Student: The target is a bacterial SET domain-containing protein, possibly just one domain of it: MPRQYLRYTWVSPKLKSGKSVIHGDGVFADQKIAEGEKVMEFGGELVSREHAFSGNYRSRSIWMVEKDLFSALPKADTQISLDENLNHSCDANTWLEDEVTLTARREIEPGEEITLDQGTWNFEDSAYTDNKEQCSCGAVTCRHILTENDWKILDVQERYRGHFHPMLQKAIDAS

The starting design is a 73-residue minibinder: MRLLLGFYLKYLPEFSHEQMKDLAREVRRYYGLSSPSAQALMDAAIDAMTPDPEVAERFKAILREVVEEARAQ

Here is the predicted structure of the unmutated complex.
């Protein structure tokens, strides 16, 4: 029974956009969000890796569903998609329930920025490992340098146990 | 959301000039690239991950132009 995927990201009505202290624009809670509550389900056009990275898709909309299947919005599509503003934190308040579903990792207060740790989904972008992406998320546990290998860090694995992208969880389980 | 640069660089040889310029603007916006050391690290990443050296040099040149364009604004 194949999974059905959304054409556009569903975003909880409790979320709004705003200016981030982390990076550019961000997504914020406008109301209290309960632990385990669904906050987003990523959506887009389903395309191959080659097509997703052809330069014809909105760069911040691109999301890996599986090895050669990506969700992405064409550049010509002007539909607002708040997931494009979703920022990273090394102590994120959301995590993944499956390849496209984001839930609250804990209770989230109004005014908090909604964040996802890229260590739970980034494992194949080798471009970042040699150049080390700098992080200023402000978390006490901030890693400062973000890489494609963050999922291998035991503290990261413990923090998000069971809530990695399914492809990444399989890799963790096999090691 | 994070820019998946490494995946883009794999397919860079198939980009038009305008597509390269669009990507370079996104790279500059995401990474800033205001310091010489940041630019040197980015150049090294482009060289390591772009399949064709001529394409890598062309993209680095475009990126330098985009960085200078942003500084002039």
């Amino acid at each position: 029974m194949p999974r059905q995927y959304l054409r556009y990201t569903w975003v909880s009505p409790k979320l709004k956009s705003g200016k981030s202290v982390i990076h550019g624009d961000g997504v914020f809670a406008d109301q209290k969000i309960a632990e385990g509550e669904k906050v987003m389900e990523f959506g887009g056009e389903l395309v191959s890796r080659e097509h997703a990275f052809s330069g014809n898709y909105r760069s911040r909309s691109i999301w890996m569903v599986e090895k050669d299947l990506f969700s992405a919005l064409p550049k010509a599509d002007t539909q607002i998609s708040l997931d494009e503003n979703l920022n990273h934190s090394c102590d994120a308040n959301t995590w993944l329930e499956d390849e496209v579903t984001l839930t609250a990792r804990r209770e989230i207060e109004p005014g908090e920025e909604i964040t996802l740790d890229q260590g739970t989904w980034n494992f194949e972008d080798s471009a970042y490992t040699d150049n080390k992406e700098q992080c200023s998320c402000g978390a006490v546990t901030c890693r400062h340098i973000l890489t494609e290998n963050d999922w291998k860090i035991l503290d990261v694995q413990e923090r998000y146990r069971g809530h990695f992208h399914p492809m990444l969880q399989k890799a963790i389980d096999a090691s | 959301m994070r820019l998946l640069l490494g995946f883009y660089l794999k397919y860079l040889p198939e980009f038009s000039h305008e597509q390269m310029k669009d990507l370079a603007r996104e790279v500059r916006r995401y990474y800033g690239l205001s310091s010489p050391s940041a630019q040197a690290l980015m150049d090294a990443a482009i060289d390591a991950m772009t399949p064709d050296p001529e394409v890598a040099e062309r993209f680095k040149a475009i990126l330098r132009e985009v960085v200078e364009e942003a500084r002039a604004q």

Where do they meet?

Tutor: The binder's M1 lies against target F42, R60 and W63. Its first helix gathers around target F53, the following loop meets S54 and G55, and its second helix faces a polar patch including S59, R60 and K75. All structures and binding outcomes here come from computation, and none is measured.

Student: With the start as our reference, what does Y30R do in helix 2?

Tutor: Computed binding goes down sharply. Y30 rests against target H23 and E133 and hydrogen-bonds to the latter. The arginine candidate cannot be placed reliably, so repulsion from target R60 is only a possible cause.

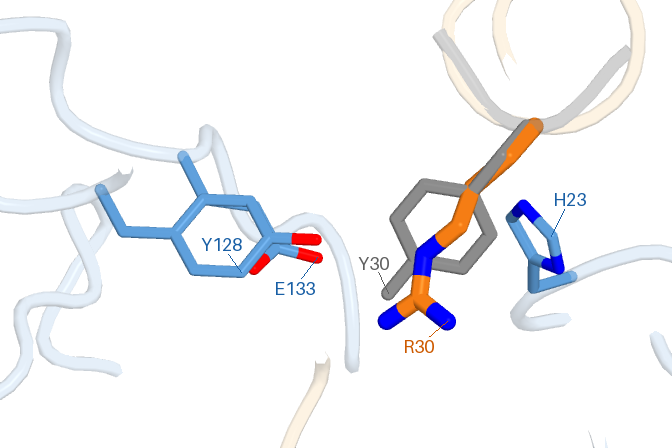
Y30R is overlaid on the earlier pose, with the old side chain gray, the new one orange, and target H23, Y128 and E133 blue. These views use one predicted model apiece and draw its polar contacts as dashes; the discussion ignores those that don't recur across predictions.

Student: And the opposite charge, Y30E?

Tutor: It is far superior by the score and becomes the reference. Glutamate trades the tyrosine's contacts for a salt bridge with target R60, which probably explains the gain. Binder M1 also exchanges a backbone hydrogen bond to target L86 for one to R60.

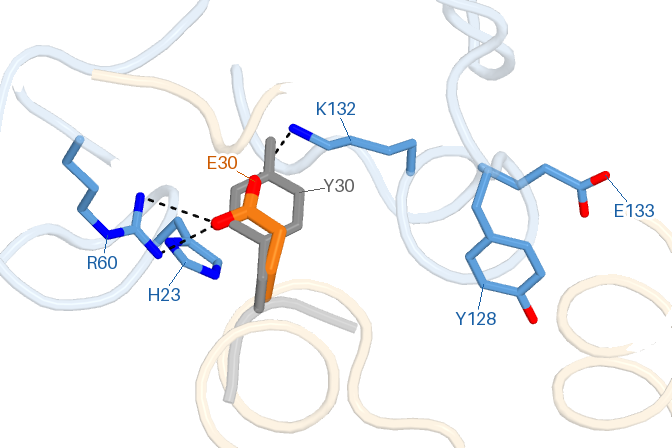
Y30E is shown with target H23, R60 and E133.

Student: What about M42W, in helix 3?

Tutor: That candidate is much less likely to bind, by the model. Methionine touches target Y128, whereas tryptophan finds no lasting partner, and binder M1 loses contacts with target F42 and R60. The bulky ring may disturb how the binder sits.

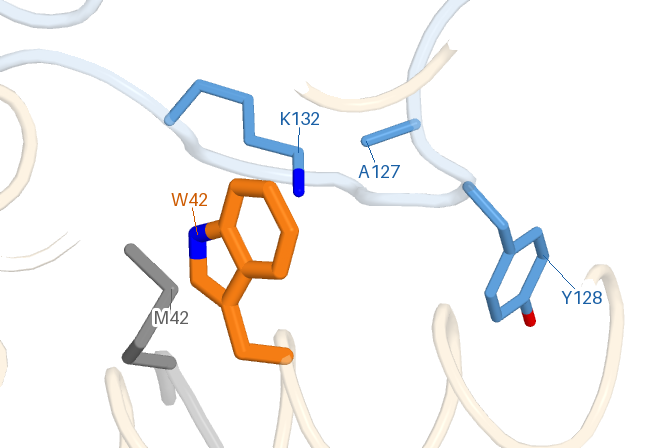
M42W appears beside target A127, Y128 and K132.

Student: How does F7P fare in helix 1?

Tutor: It is a better predicted binder and is carried forward with E30. Phenylalanine reaches target R49, F53, M64, F70, E124 and D125, while proline keeps only F53. Binder L3 gains target S59, though R2 and L4 lose their packing on target W121 and F53, respectively. Proline is often tolerated near a helix's start, but these contacts don't explain the improvement.

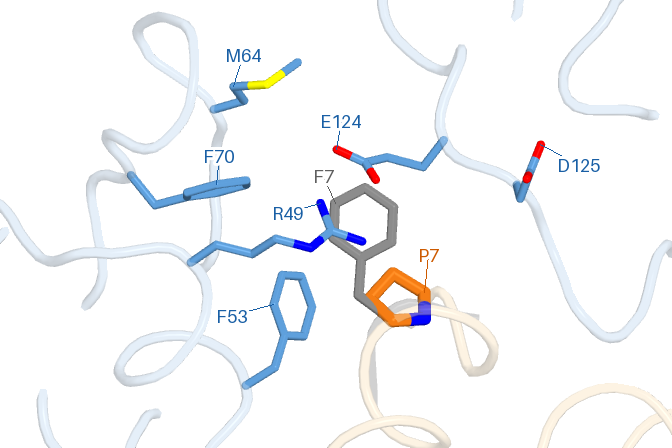
F7P is drawn among target R49, F53, M64, F70, E124 and D125.

Student: What happens with L3E, in the opening loop?

Tutor: Computed binding drops steeply. Leucine sits against target S59; glutamate instead lies on W121 and Y128, near the negative E133. The binder shifts, and its M1 loses target F42, R60 and W63. Both charge repulsion and the dislodged terminus could contribute.

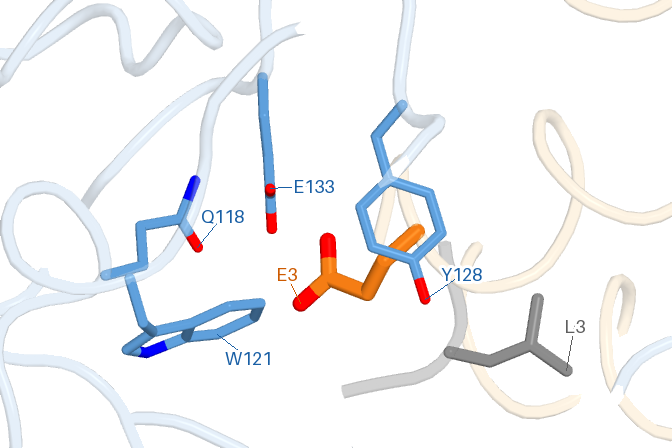
L3E is shown near target W121, Y128 and E133, with the old binder overlaid on the new pose.

Student: And E14S, at the end of helix 1?

Tutor: The score is about level, so the reference stays. Serine removes a negative charge near target E50 but makes no stable contact itself. Relieving that repulsion alone seems insufficient.

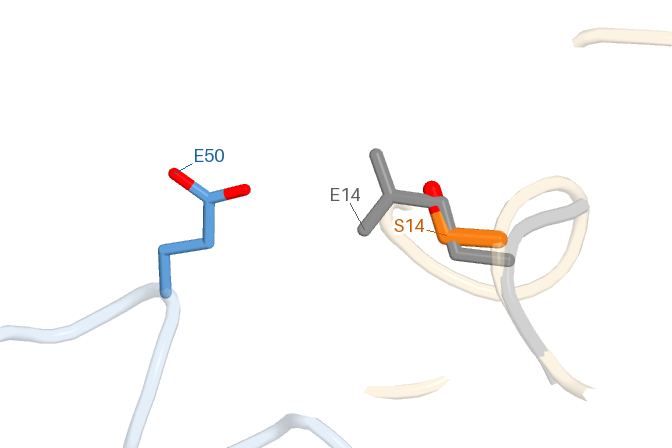
E14S is pictured with target E50.

Student: What if position 7 takes valine, P7V?

Tutor: Computed binding is essentially unchanged, and proline stays. Valine keeps target F53 and adds E124, while binder L4 regains target F53 and L3 loses target S59. Either compact side chain appears to fit.

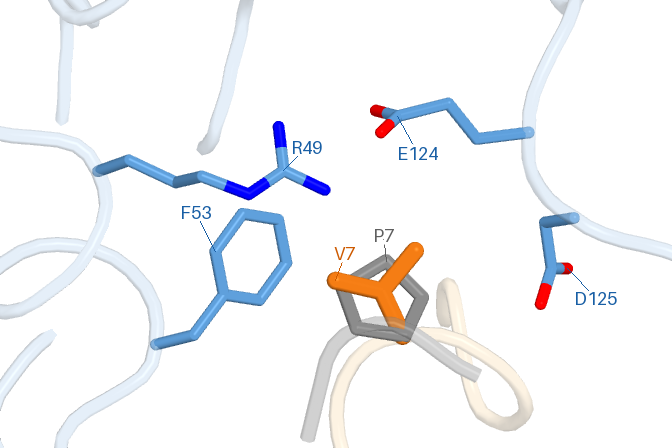
P7V appears with target F53 and E124.

Student: How about F15T, in the loop after helix 1?

Tutor: It is far inferior by the score. Phenylalanine lies across target S54 and G55, whereas threonine only grazes S54. A broad ring can cover such small residues, and threonine probably lacks the reach.

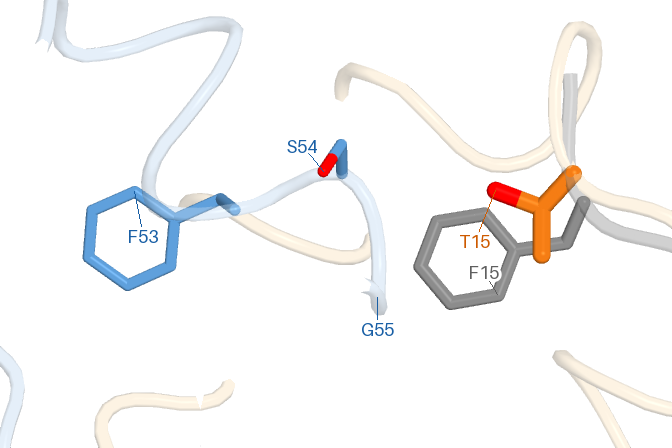
F15T is shown beside target F53, S54 and G55.

Student: What does G6F do in helix 1?

Tutor: The candidate is about as likely to bind, by the model, and is not kept. Glycine makes only glancing contact with target D125 and A127. Phenylalanine reaches target Y128, with no evident net benefit.

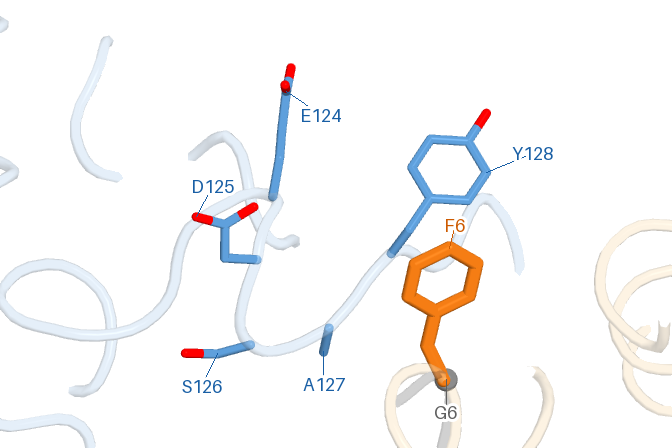
G6F is drawn with target D125, A127 and Y128.

Student: And M1H, at the very tip?

Tutor: Computed binding holds roughly steady, so methionine remains. Histidine keeps target F42 and W63 and the backbone hydrogen bonds to R60 and D83. It gives up target L86, W121 and E84, but adds packing on R60, S61 and D83 and another hydrogen bond to D83. The shared contacts may matter most.

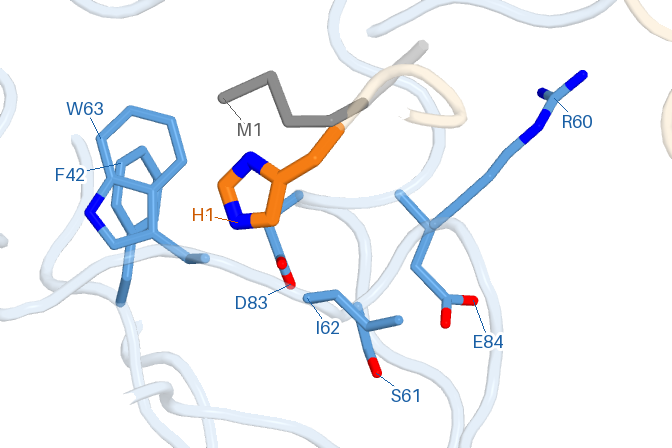
M1H is shown among target F42, R60, W63 and D83.

Student: What comes of histidine at position 3, L3H?

Tutor: It is a poorer predicted binder. Histidine touches target S59, as leucine does, and adds R60. An extra contact need not be favorable, and these don't account for the decline.

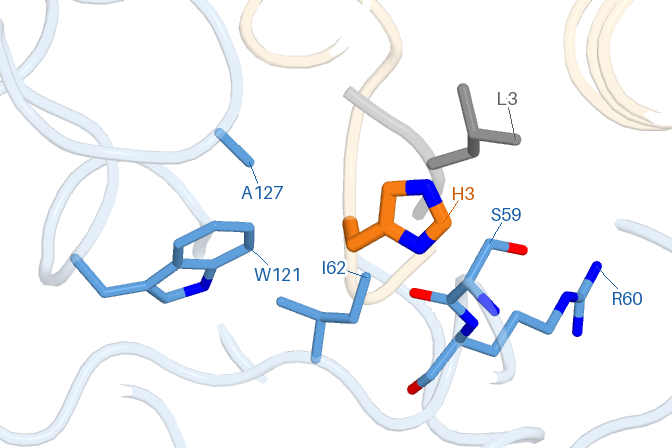
L3H appears next to target S59 and R60.

Student: Back in helix 2, what about E30L?

Tutor: Computed binding falls a long way. The salt bridge to target R60 disappears, and leucine merely brushes H23 and E133, although binder L4 regains target F53. Together with tyrosine and arginine, this suggests that position 30 needs its negative charge.

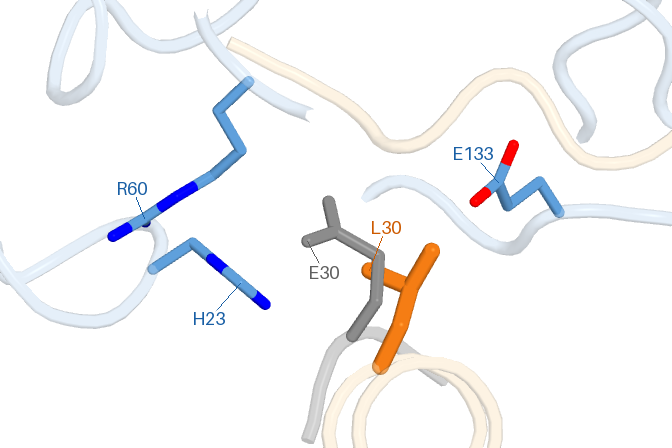
E30L is pictured with target H23, R60 and E133.

Student: How does the swap L3I compare?

Tutor: It is inferior by the score. Isoleucine still meets target S59, and binder Y8 gains a hydrogen bond to that serine, so the contacts offer no clear cause. Branching closer to the backbone might suit this loop less well.

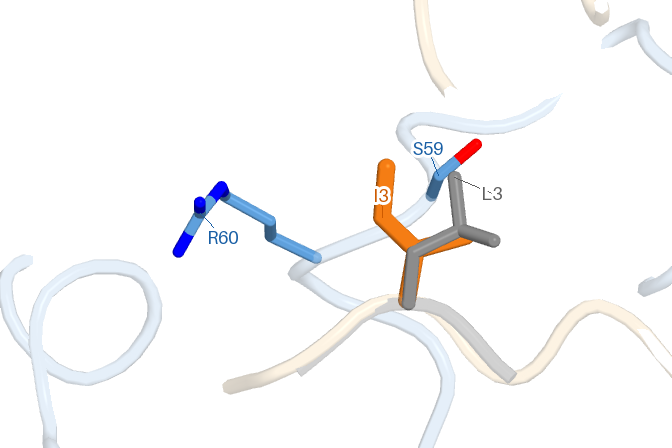
L3I is shown with target S59 and R60.

Student: And isoleucine at position 6, G6I?

Tutor: That is a much poorer predicted binder. Glycine sits lightly by target D125 and A127, but with isoleucine there is no trustworthy placement to inspect. Since phenylalanine is tolerated, I would suspect the branched shape more than size.

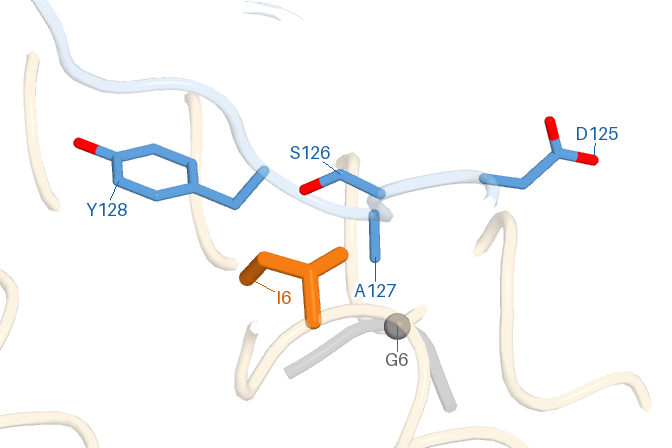
G6I is overlaid on the earlier pose beside target D125, S126, A127 and Y128.

Student: What does glutamine do at position 15, F15Q?

Tutor: Computed binding goes down heavily. Glutamine retains target S54 but not G55, and binder Q19 loses its hydrogen bond to the S54 backbone. New packing of binder R2 on target E133 and L4 on target F53 apparently cannot compensate.

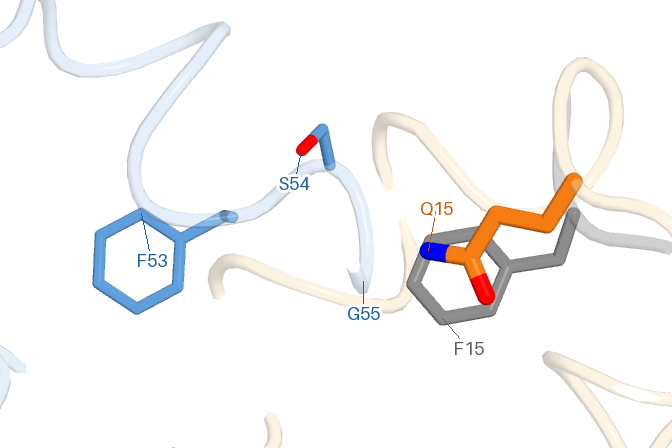
F15Q appears alongside target F53, S54 and G55.

Student: What about reversing a charge with E14K?

Tutor: This candidate is more likely to bind, by the model, and becomes the reference. Where glutamate faces the like charge of target E50, lysine forms a salt bridge. Since serine makes little difference, the gain probably comes from the added attraction.

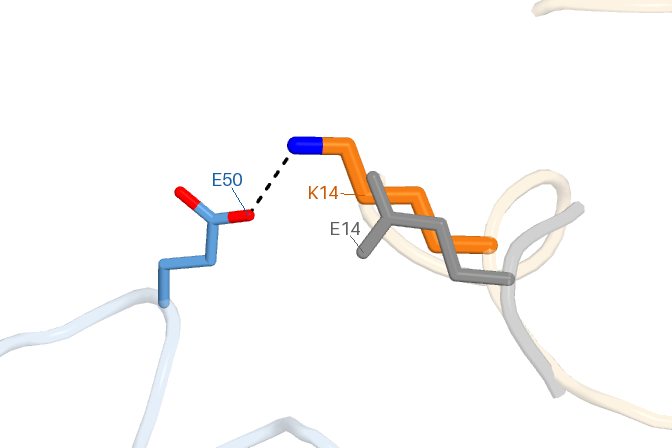
E14K is drawn with target E50.

Student: And F15V, on that reference?

Tutor: It is far inferior by the score. Valine loses target G55 and scarcely reaches S54, and the decline comes even though binder K10 no longer sits near the like charge of target R49. Hydrophobicity alone seems no substitute for the ring.

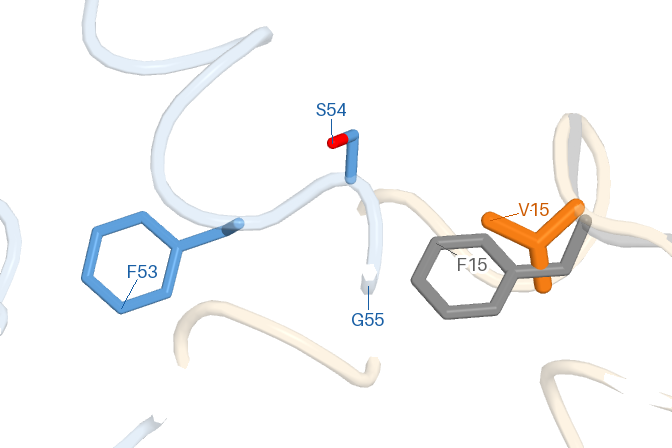
F15V is shown near target F53, S54 and G55.

Student: Which candidate ranks highest overall?

Tutor: The one combining Y30E, F7P and E14K, a far better predicted binder than the start, with a confidently modelled interface: MRLLLGPYLKYLPKFSHEQMKDLAREVRREYGLSSPSAQALMDAAIDAMTPDPEVAERFKAILREVVEEARAQ

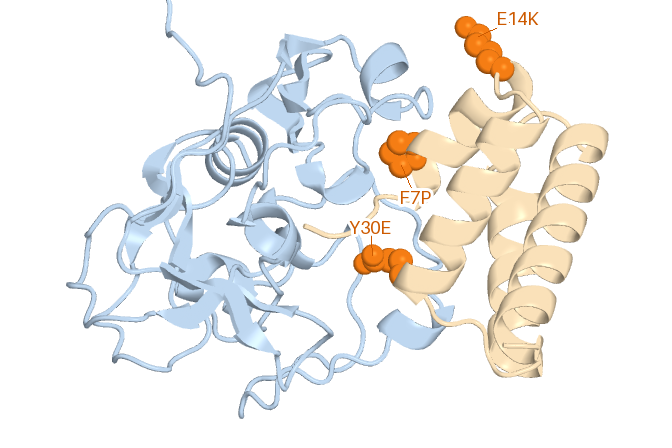
The whole final complex shows the target in pale blue and the binder in pale orange, with the side chains changed by F7P, E14K and Y30E as orange spheres.

Student: So what does this target want from a binder?

Tutor: The predictions favor complementary charges: glutamate at binder position 30 for target R60, and lysine at 14 for target E50. They favor phenylalanine at 15 over target S54 and G55, leucine at 3 beside target S59, and a compact proline or valine at 7, joining binder L4, Y8 and Y11 around target F53. Position 1 can be methionine or histidine, seated against target F42 and W63 with its backbone hydrogen-bonded.

They disfavor arginine, leucine or tyrosine at 30; threonine, glutamine or valine at 15; and glutamate, histidine or isoleucine at 3. They also argue against isoleucine at 6 and tryptophan at 42, and suggest caution with any swap that loosens the binder's first residue from the target.